The surface this binder covers is a patch of beta strands and neighboring loops on a DUF1801 domain-containing protein from an Actinomycetes bacterium, where aromatic side chains lie among polar and charged ones. Every structure here is computed, and every effect on binding comes from a calculation on the interface rather than from an experiment.

The target sequence is: MTKAEVTAHLKKFDQPQRAALEEVRKTISAALPGCKEVIKYGIPTFMLNGEAVIGLDGFSKHNSVFPYSGSFNSRMKDELATYAKTKGSIHFDRDKPMPKGLLRKIVKERLRQMQEV

The starting design, a 93-residue minibinder, is: SKVAAKLAGLMEAPKEVKGPSEEVAEVGRRLEKGEVPKALRFVFRSEEDGKTKTKELVLTEEELESLSMAQLFRKVLEAQESIPATSVEVTIQ

Modelled complex:
């Protein structure tokens, strides 16, 4: 599974949604040097050292970032307060990327979480 | 096909798909006995600003037998994401 498969997956979405997803993809990729992009559980997923770090996908009314953790969102409660969420996802606007600063914080906090025993 | 393995995988899917642990354990026990359900029912719930929303997904026996794990996970994910779900209940039918 490769970056090409993720690119093909994202081509299913029309603009401006696809551009929003690609911008988030670019930001996450830059924050995870050495990651592999795969399709896992049917969604674009950033893997590091054989573990799923972050997933990203689009839906009809929103986009989602998936931290692959049911306890992640509580770790960033204040920063995520204005975002709709499930236990395993953070929703963002269909047509606009999540802010780069927030994305970098999400990735950093997820890596910190993964290093805990 | 290995319906039992598909069901077990769905119950241990990524953390964005969560169920109560006791209901998960009971599903696991029935799958280990080789029981093939007629359906697997998910009820996602959201509590937001004093409101309760629900979304139901039923995976039929035909779907469990014919769809890949990726396709099944996608159906579960679509249901979860259709509301800001905070919990899920999973029932064998």
């Amino acid at each position: 599974m490769t970056k090409a498969e993720v690119t093909a997956h994202l081509k299913k979405f029309d603009q401006p949604q696809r551009a929003a997803l690609e911008e988030v993809r670019k930001t996450i990729s830059a924050a995870l040097p050495g990651c592999k992009e795969v399709i896992k559980y049917g969604i674009p997923t950033f893997m590091l050292n054989g573990e799923a770090v972050i997933g990203l996908d689009g839906f009809s009314k929103h986009n989602s970032v998936f931290p692959y953790s049911g306890s992640f969102n509580s770790r960033m409660k204040d920063e995520l307060a204005t975002y709709a969420k499930t236990k395993g996802s953070i929703h963002f606007d269909r047509d606009k990327p999540m802010p780069k600063g927030l994305l970098r914080k999400i990735v950093k906090e997820r890596l910190r979480q993964m290093q805990e025993v | 096909s290995k319906v039992a393995a598909k069901l077990a995988g769905l119950m241990e899917a990524p953390k964005e798909v969560k169920g109560p642990s006791e209901e998960v354990a009971e599903v696991g026990r029935r799958l280990e006995k080789g029981e093939v359900p007629k359906a697997l029912r998910f009820v996602f719930r959201s509590e937001e600003d004093g409101k309760t929303k629900t979304k139901e997904l039923v995976l039929t026996e035909e779907e469990l037998e014919s769809l890949s794990m990726a396709q099944l996970f996608r159906k579960v994910l679509e249901a979860q994401e259709s509301i800001p779900a905070t919990s899920v209940e999973v029932t064998i039918q």

At the outset, the model cannot place this binder on the target with confidence. Each new design is made from the best design so far and compared with it, and all swaps are in the binder.

What does R74Y do? The arginine sits in helix 4, with no contacts we can trust yet. The swap is disfavored by the calculation. With tyrosine the placement is still uncertain, so there is no structural explanation to offer.

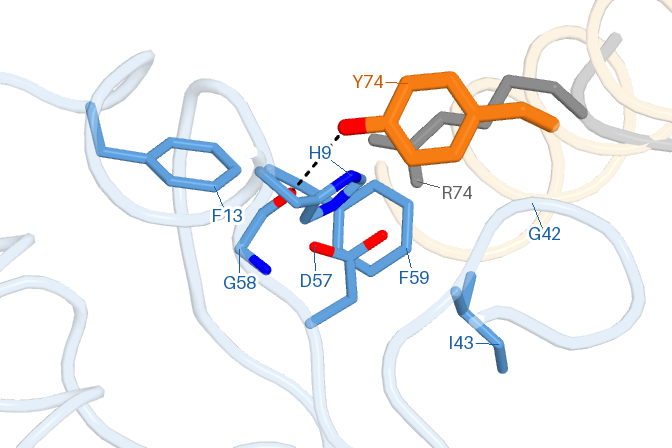
R74Y near target H9, F13, G42, I43, D57, G58 and F59, with the old side chain gray, the new one orange and the target's residues blue. Throughout, dashed lines are the polar contacts of just the one model drawn; the discussion ignores those that don't recur across predictions.

How about L77Q, a turn along the same helix? It trades a hydrophobic leucine, its partners likewise unknown, for a polar amide. This design is less likely to bind, by the model, and it too lacks a reliable pose. The leucine stays.

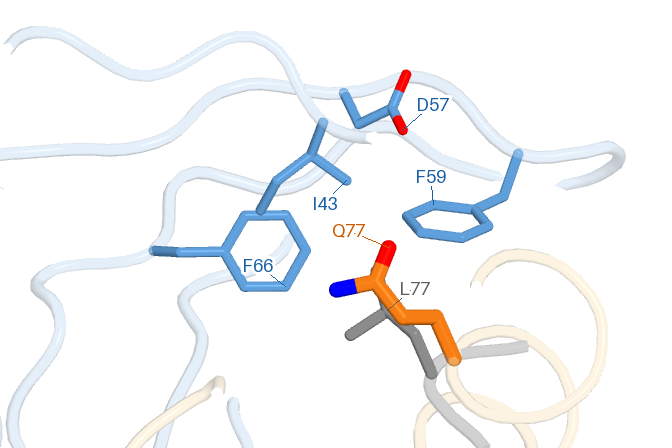
L77Q with target I43, D57, F59 and F66.

What happens with E16I+E81N? These swaps remove glutamates from helices 1 and 4, neither with established contacts. The result is expected to be a weaker binder. Its position remains unresolved, and the effects of the two swaps cannot be separated.

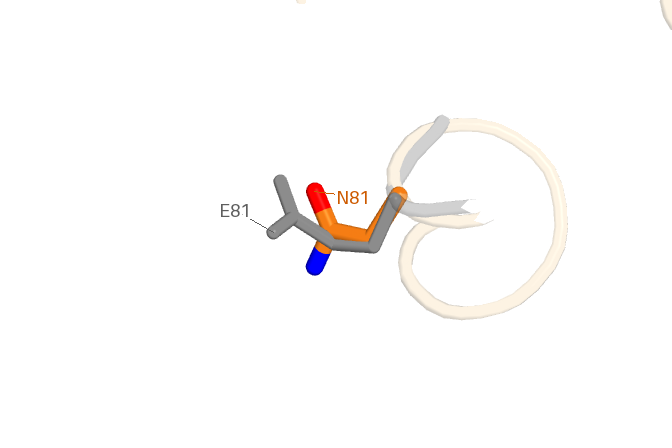
E81N, with the old binder laid onto the new pose and no target residue close enough to draw.

And E16W+E81P, at the same positions? The glutamates now give way to a bulky aromatic and a proline. The calculation disfavors this pair, again without a dependable pose. Proline tends to disrupt helices, which may contribute, but either swap could be responsible.

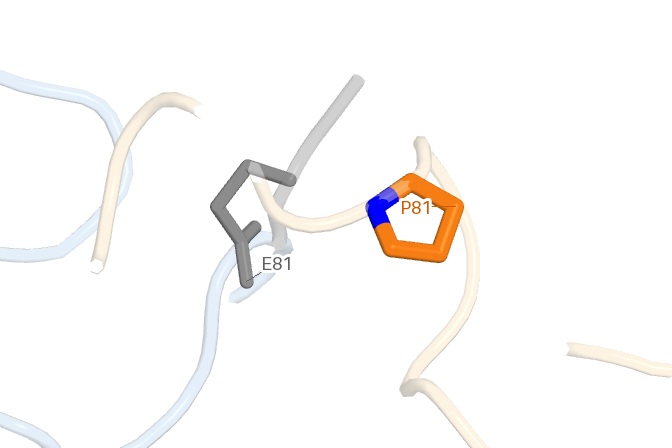
E81P, with the old binder laid onto the new pose and no target residue within drawing range.

What comes of K18F? A flexible, charged lysine in helix 1, with no assignable partner, becomes an aromatic ring. The modelled interface improves greatly. The binder now has a confident pose, with F18 resting against target F66 and G88. A ring can cover such a nonpolar spot without burying a charge, which may be what settles the binder. K18F is carried forward.

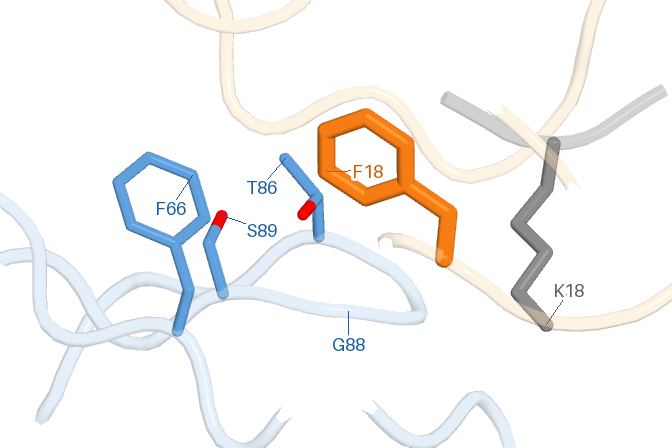
K18F, with the old binder laid onto the new pose, beside target F66, T86, G88 and S89.

How does R74D fare in this setting? R74 now forms a salt bridge with target D57 and a hydrogen bond to the backbone of target G42. The design is expected to be a much weaker binder, and the pose becomes uncertain again. Aspartate probably puts a negative charge near D57 while giving up arginine's reach and hydrogen-bond donors. The tyrosine tried earlier also lacks the positive charge.

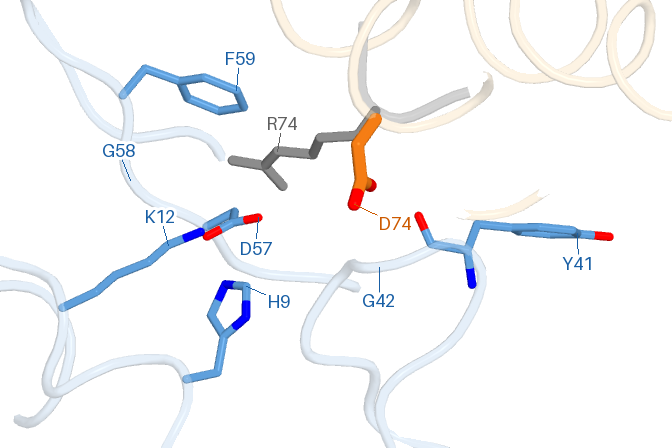
R74D, with the variant laid onto the earlier design's pose, among target H9, K12, Y41, G42, D57, G58 and F59.

What about P84G, in the loop after helix 4? The binder's proline only grazes target A84, K85, T86 and H91. The modelled interface deteriorates. Glycine still brushes the last three, but a backbone hydrogen bond between binder E81 and target H62 disappears. A more flexible loop may hold the end of the helix less steadily.

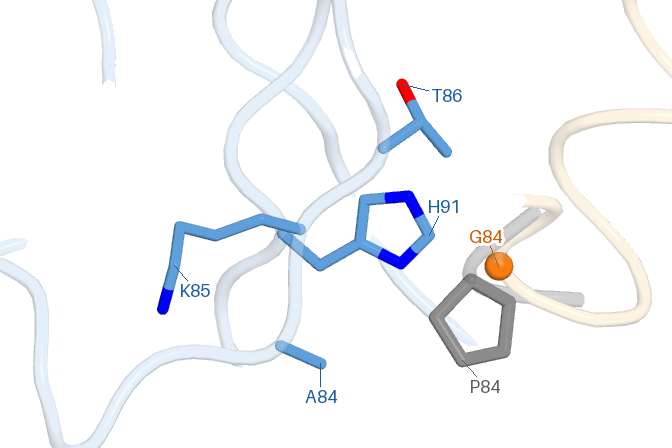
P84G with target A84, K85, T86 and H91.

Does Q80M make a difference? The glutamine, in helix 4, makes only glancing contact with target T86. The calculation favors the swap. Methionine lightly touches both T86 and F66, and a nonpolar chain plausibly suits that aromatic neighbor better than an amide does.

Contacts shift elsewhere too, so the gain may not be purely local. Binder E12 meets target Y41, F18 meets target K87, and V17 moves from target Y41 and I43 to G88, while binder P20 loses a backbone hydrogen bond to K87. Q80M joins K18F in the best design so far.

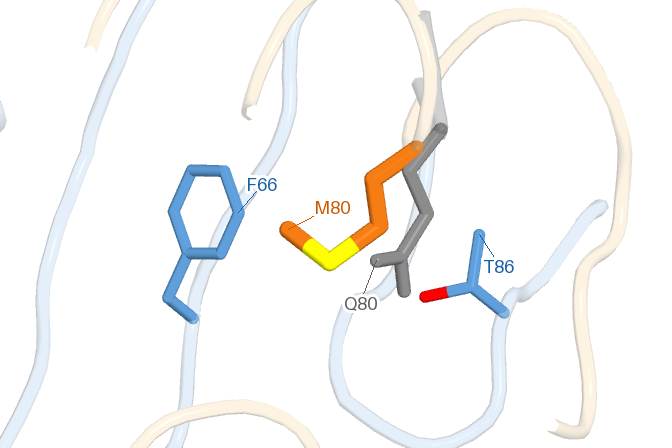
Q80M with target F66 and T86.

What is the effect of E12L? This helix 1 glutamate lies against target Y41. The modelled interface is essentially unchanged. Leucine leans on the same tyrosine, suggesting that the contact needs no charge and gains little from extra hydrophobicity. E12 is kept.

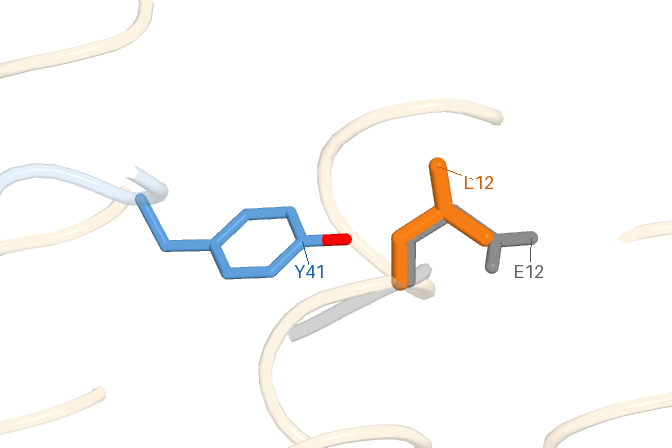
E12L with target Y41.

Where does E16S+F73Y lead? Both old residues, in helices 1 and 4, rest on target Y41, and E16 also hydrogen-bonds to it. The design is about as likely to bind as before, by the model. S16 retains both interactions and also touches target Y68, while Y73 keeps Y41 and adds target G42. The pair seems to preserve what matters around the tyrosine, but it is not adopted.

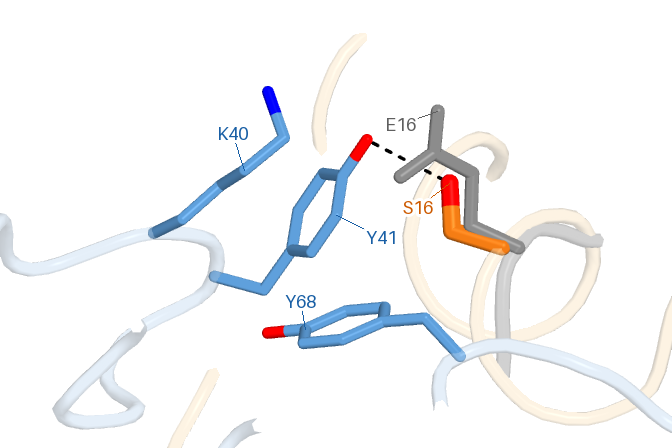
E16S with target K40, Y41 and Y68.

What if E81D shortens a side chain by one carbon? From helix 4, E81 lies against target F59, F66 and H91 and hydrogen-bonds to H62, S64, S89 and H91. The calculation strongly disfavors the swap, and the binder can no longer be placed reliably. Since the charge is the same, reach is the likely issue: glutamate can stretch past the aromatic rings to its polar partners, and aspartate probably falls short. The asparagine and proline tried earlier are also shorter, though each came with another swap.

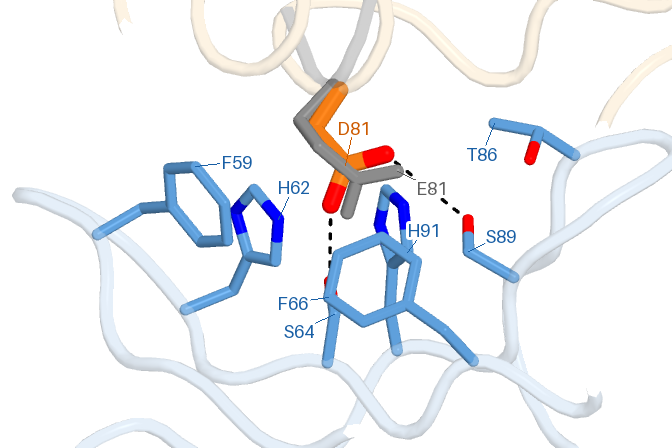
E81D among target F59, H62, S64, F66, T86, S89 and H91.

How does the loop respond to P84N+A85G? Binder P84 skims target K85 and T86, and binder A85 shares a backbone-to-backbone hydrogen bond with target K87. The new design is expected to be a stronger binder. G85 keeps that bond, and N84 lightly touches target A84, K85, T86 and H91.

Farther away, binder E16 gains a salt bridge with target K40, V17 meets Y68 and M69 meets Y41. Packing of binder E12 on Y41, V17 on G88 and F18 on K87 is lost. Asparagine and glycine both allow unusual backbone angles, so the loop may let the binder reseat itself, but neither swap can take the credit alone. Both are carried forward.

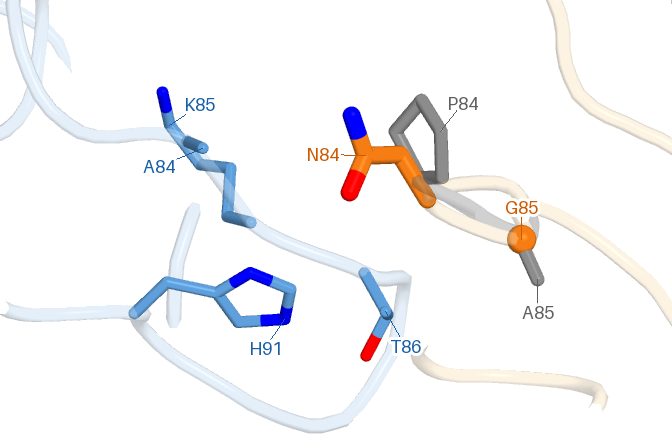
P84N and A85G with target A84, K85, T86 and H91.

Does E89S matter? The glutamate sits on the binder's strand 3 and has no lasting contact with the target. The calculation is more or less indifferent. Serine finds no steady partner either, as one might expect away from the interface, and E89 remains.

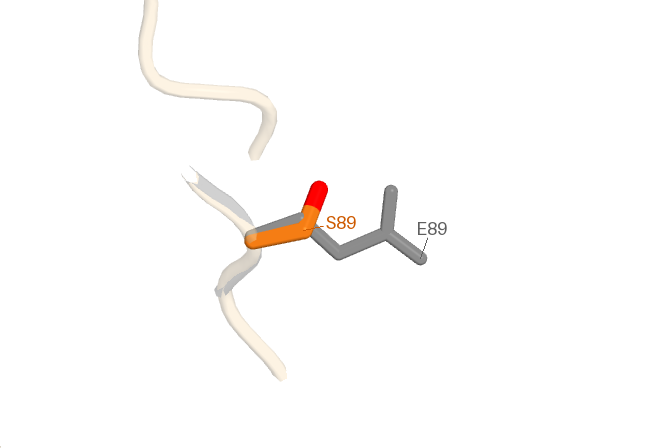
E89S, with no target residue close enough to draw.

What follows from V17I+A70E? V17, in helix 1, nestles against target F66 and Y68, while A70, in helix 4, just brushes target Y41 and G42. The design is less likely to bind, by the model. I17 contacts target G88 in place of the rings, and E70 grazes target I39 and G42.

Binder M69 and M80 lose their packing on Y41 and T86, although binder E12, F18 and N84 pick up target Y41, K87 and K85, respectively. Added bulk or the new charge may nudge the binder out of position, and either swap could be the cause.

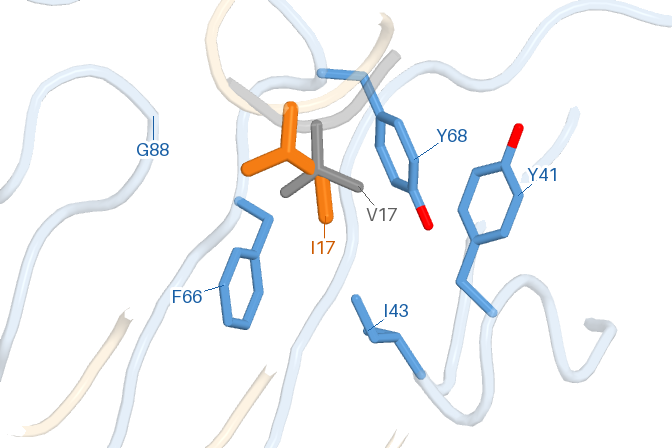
V17I with target Y41, I43, F66, Y68 and G88.

What about V27I, in helix 2? This valine makes no consistent contact with the target. The swap is disfavored by the calculation. Isoleucine makes none either, so the contacts do not explain the result, though an effect on the binder's own packing is possible.

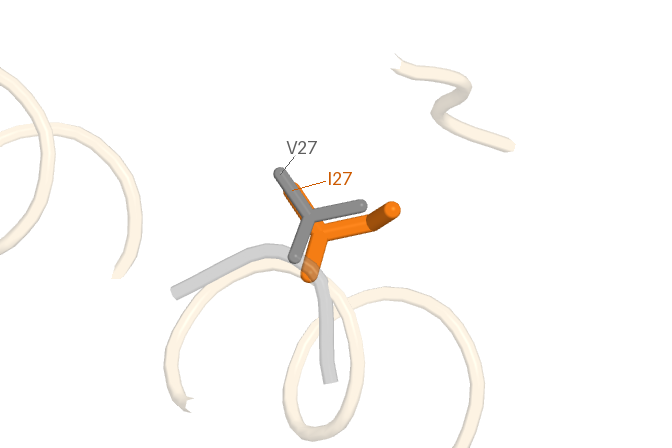
V27I, with no target residue near enough to be shown.

How does M69Q play out? The methionine, in helix 4, rests on target Y41. The design is expected to bind about as well as the best design so far. Glutamine has no stable target contact, and the salt bridge from binder E16 to target K40 also goes, so neither interaction appears essential. M69 stays in place.

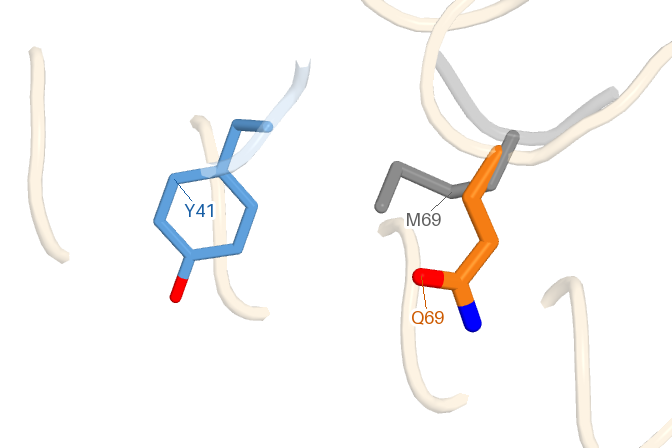
M69Q with target Y41.

What does F18Q do? By now the helix 1 phenylalanine only lightly touches target G70, K87 and G88. The modelled interface deteriorates. Q18 lies against K87 and binder E12 regains target Y41, but E16 loses its salt bridge to K40 and its hydrogen bond to Y41, and V17 leaves target Y68. With both lysine and glutamine trailing phenylalanine here, the ring may help position helix 1 even when its own contacts are sparse.

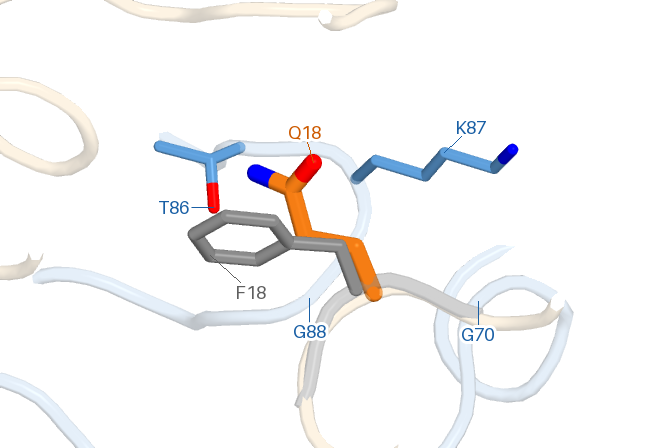
F18Q with target G70, T86, K87 and G88.

And what of N84D? The loop asparagine is in light contact with target A84, K85, T86 and H91. This design is expected to be a weaker binder. Aspartate grazes the very same residues, so the contacts give no explanation, and the nearby lysine seems not to reward a negative charge. N84 is retained.

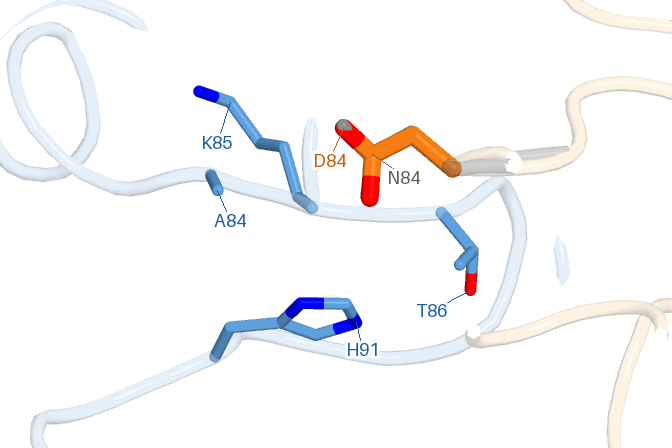
N84D with target A84, K85, T86 and H91.

The best design overall carries K18F+Q80M+P84N+A85G. It has a confidently predicted interface and is far more likely to bind than the starting design, by the model.

Its sequence is: SKVAAKLAGLMEAPKEVFGPSEEVAEVGRRLEKGEVPKALRFVFRSEEDGKTKTKELVLTEEELESLSMAQLFRKVLEAMESINGTSVEVTIQ

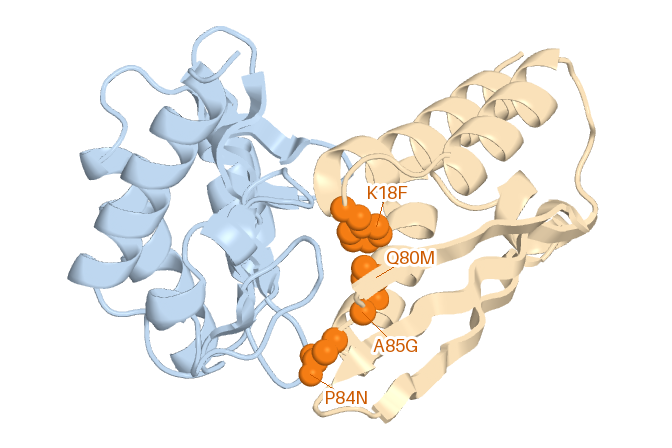
The whole final complex, with the target pale blue, the binder pale orange and side chains that differ from the start as orange spheres.

So what does this target want from a binder? The predictions favor an interface built around helix 4. Position 81 calls for glutamate, long enough to pass target F59 and F66 and hydrogen-bond with H62, S64, S89 and H91. Position 74 calls for arginine, which pairs with target D57, bonds to the backbone of G58 and lies against F59. Between them, binder L77 supplies a nonpolar side chain for target I43, F59 and F66, with binder E78 also on F59 and M80 on T86.

On helix 1, the predictions favor an aromatic ring at 18 and retaining V17 against target F66 and Y68. Binder A13, E16, M69 and F73 surround target Y41, a region that tolerates several swaps. In the binder's loop, N84 and G85 are favored together, with the backbone of G85 bonded to target K87.

The calculations argue most strongly against shortening E81 or reversing the charge at 74. They also disfavor glutamine at 18, 77 or 80, glycine or aspartate at 84, the V17I+A70E pair, and V27I, even though that position lies away from the target.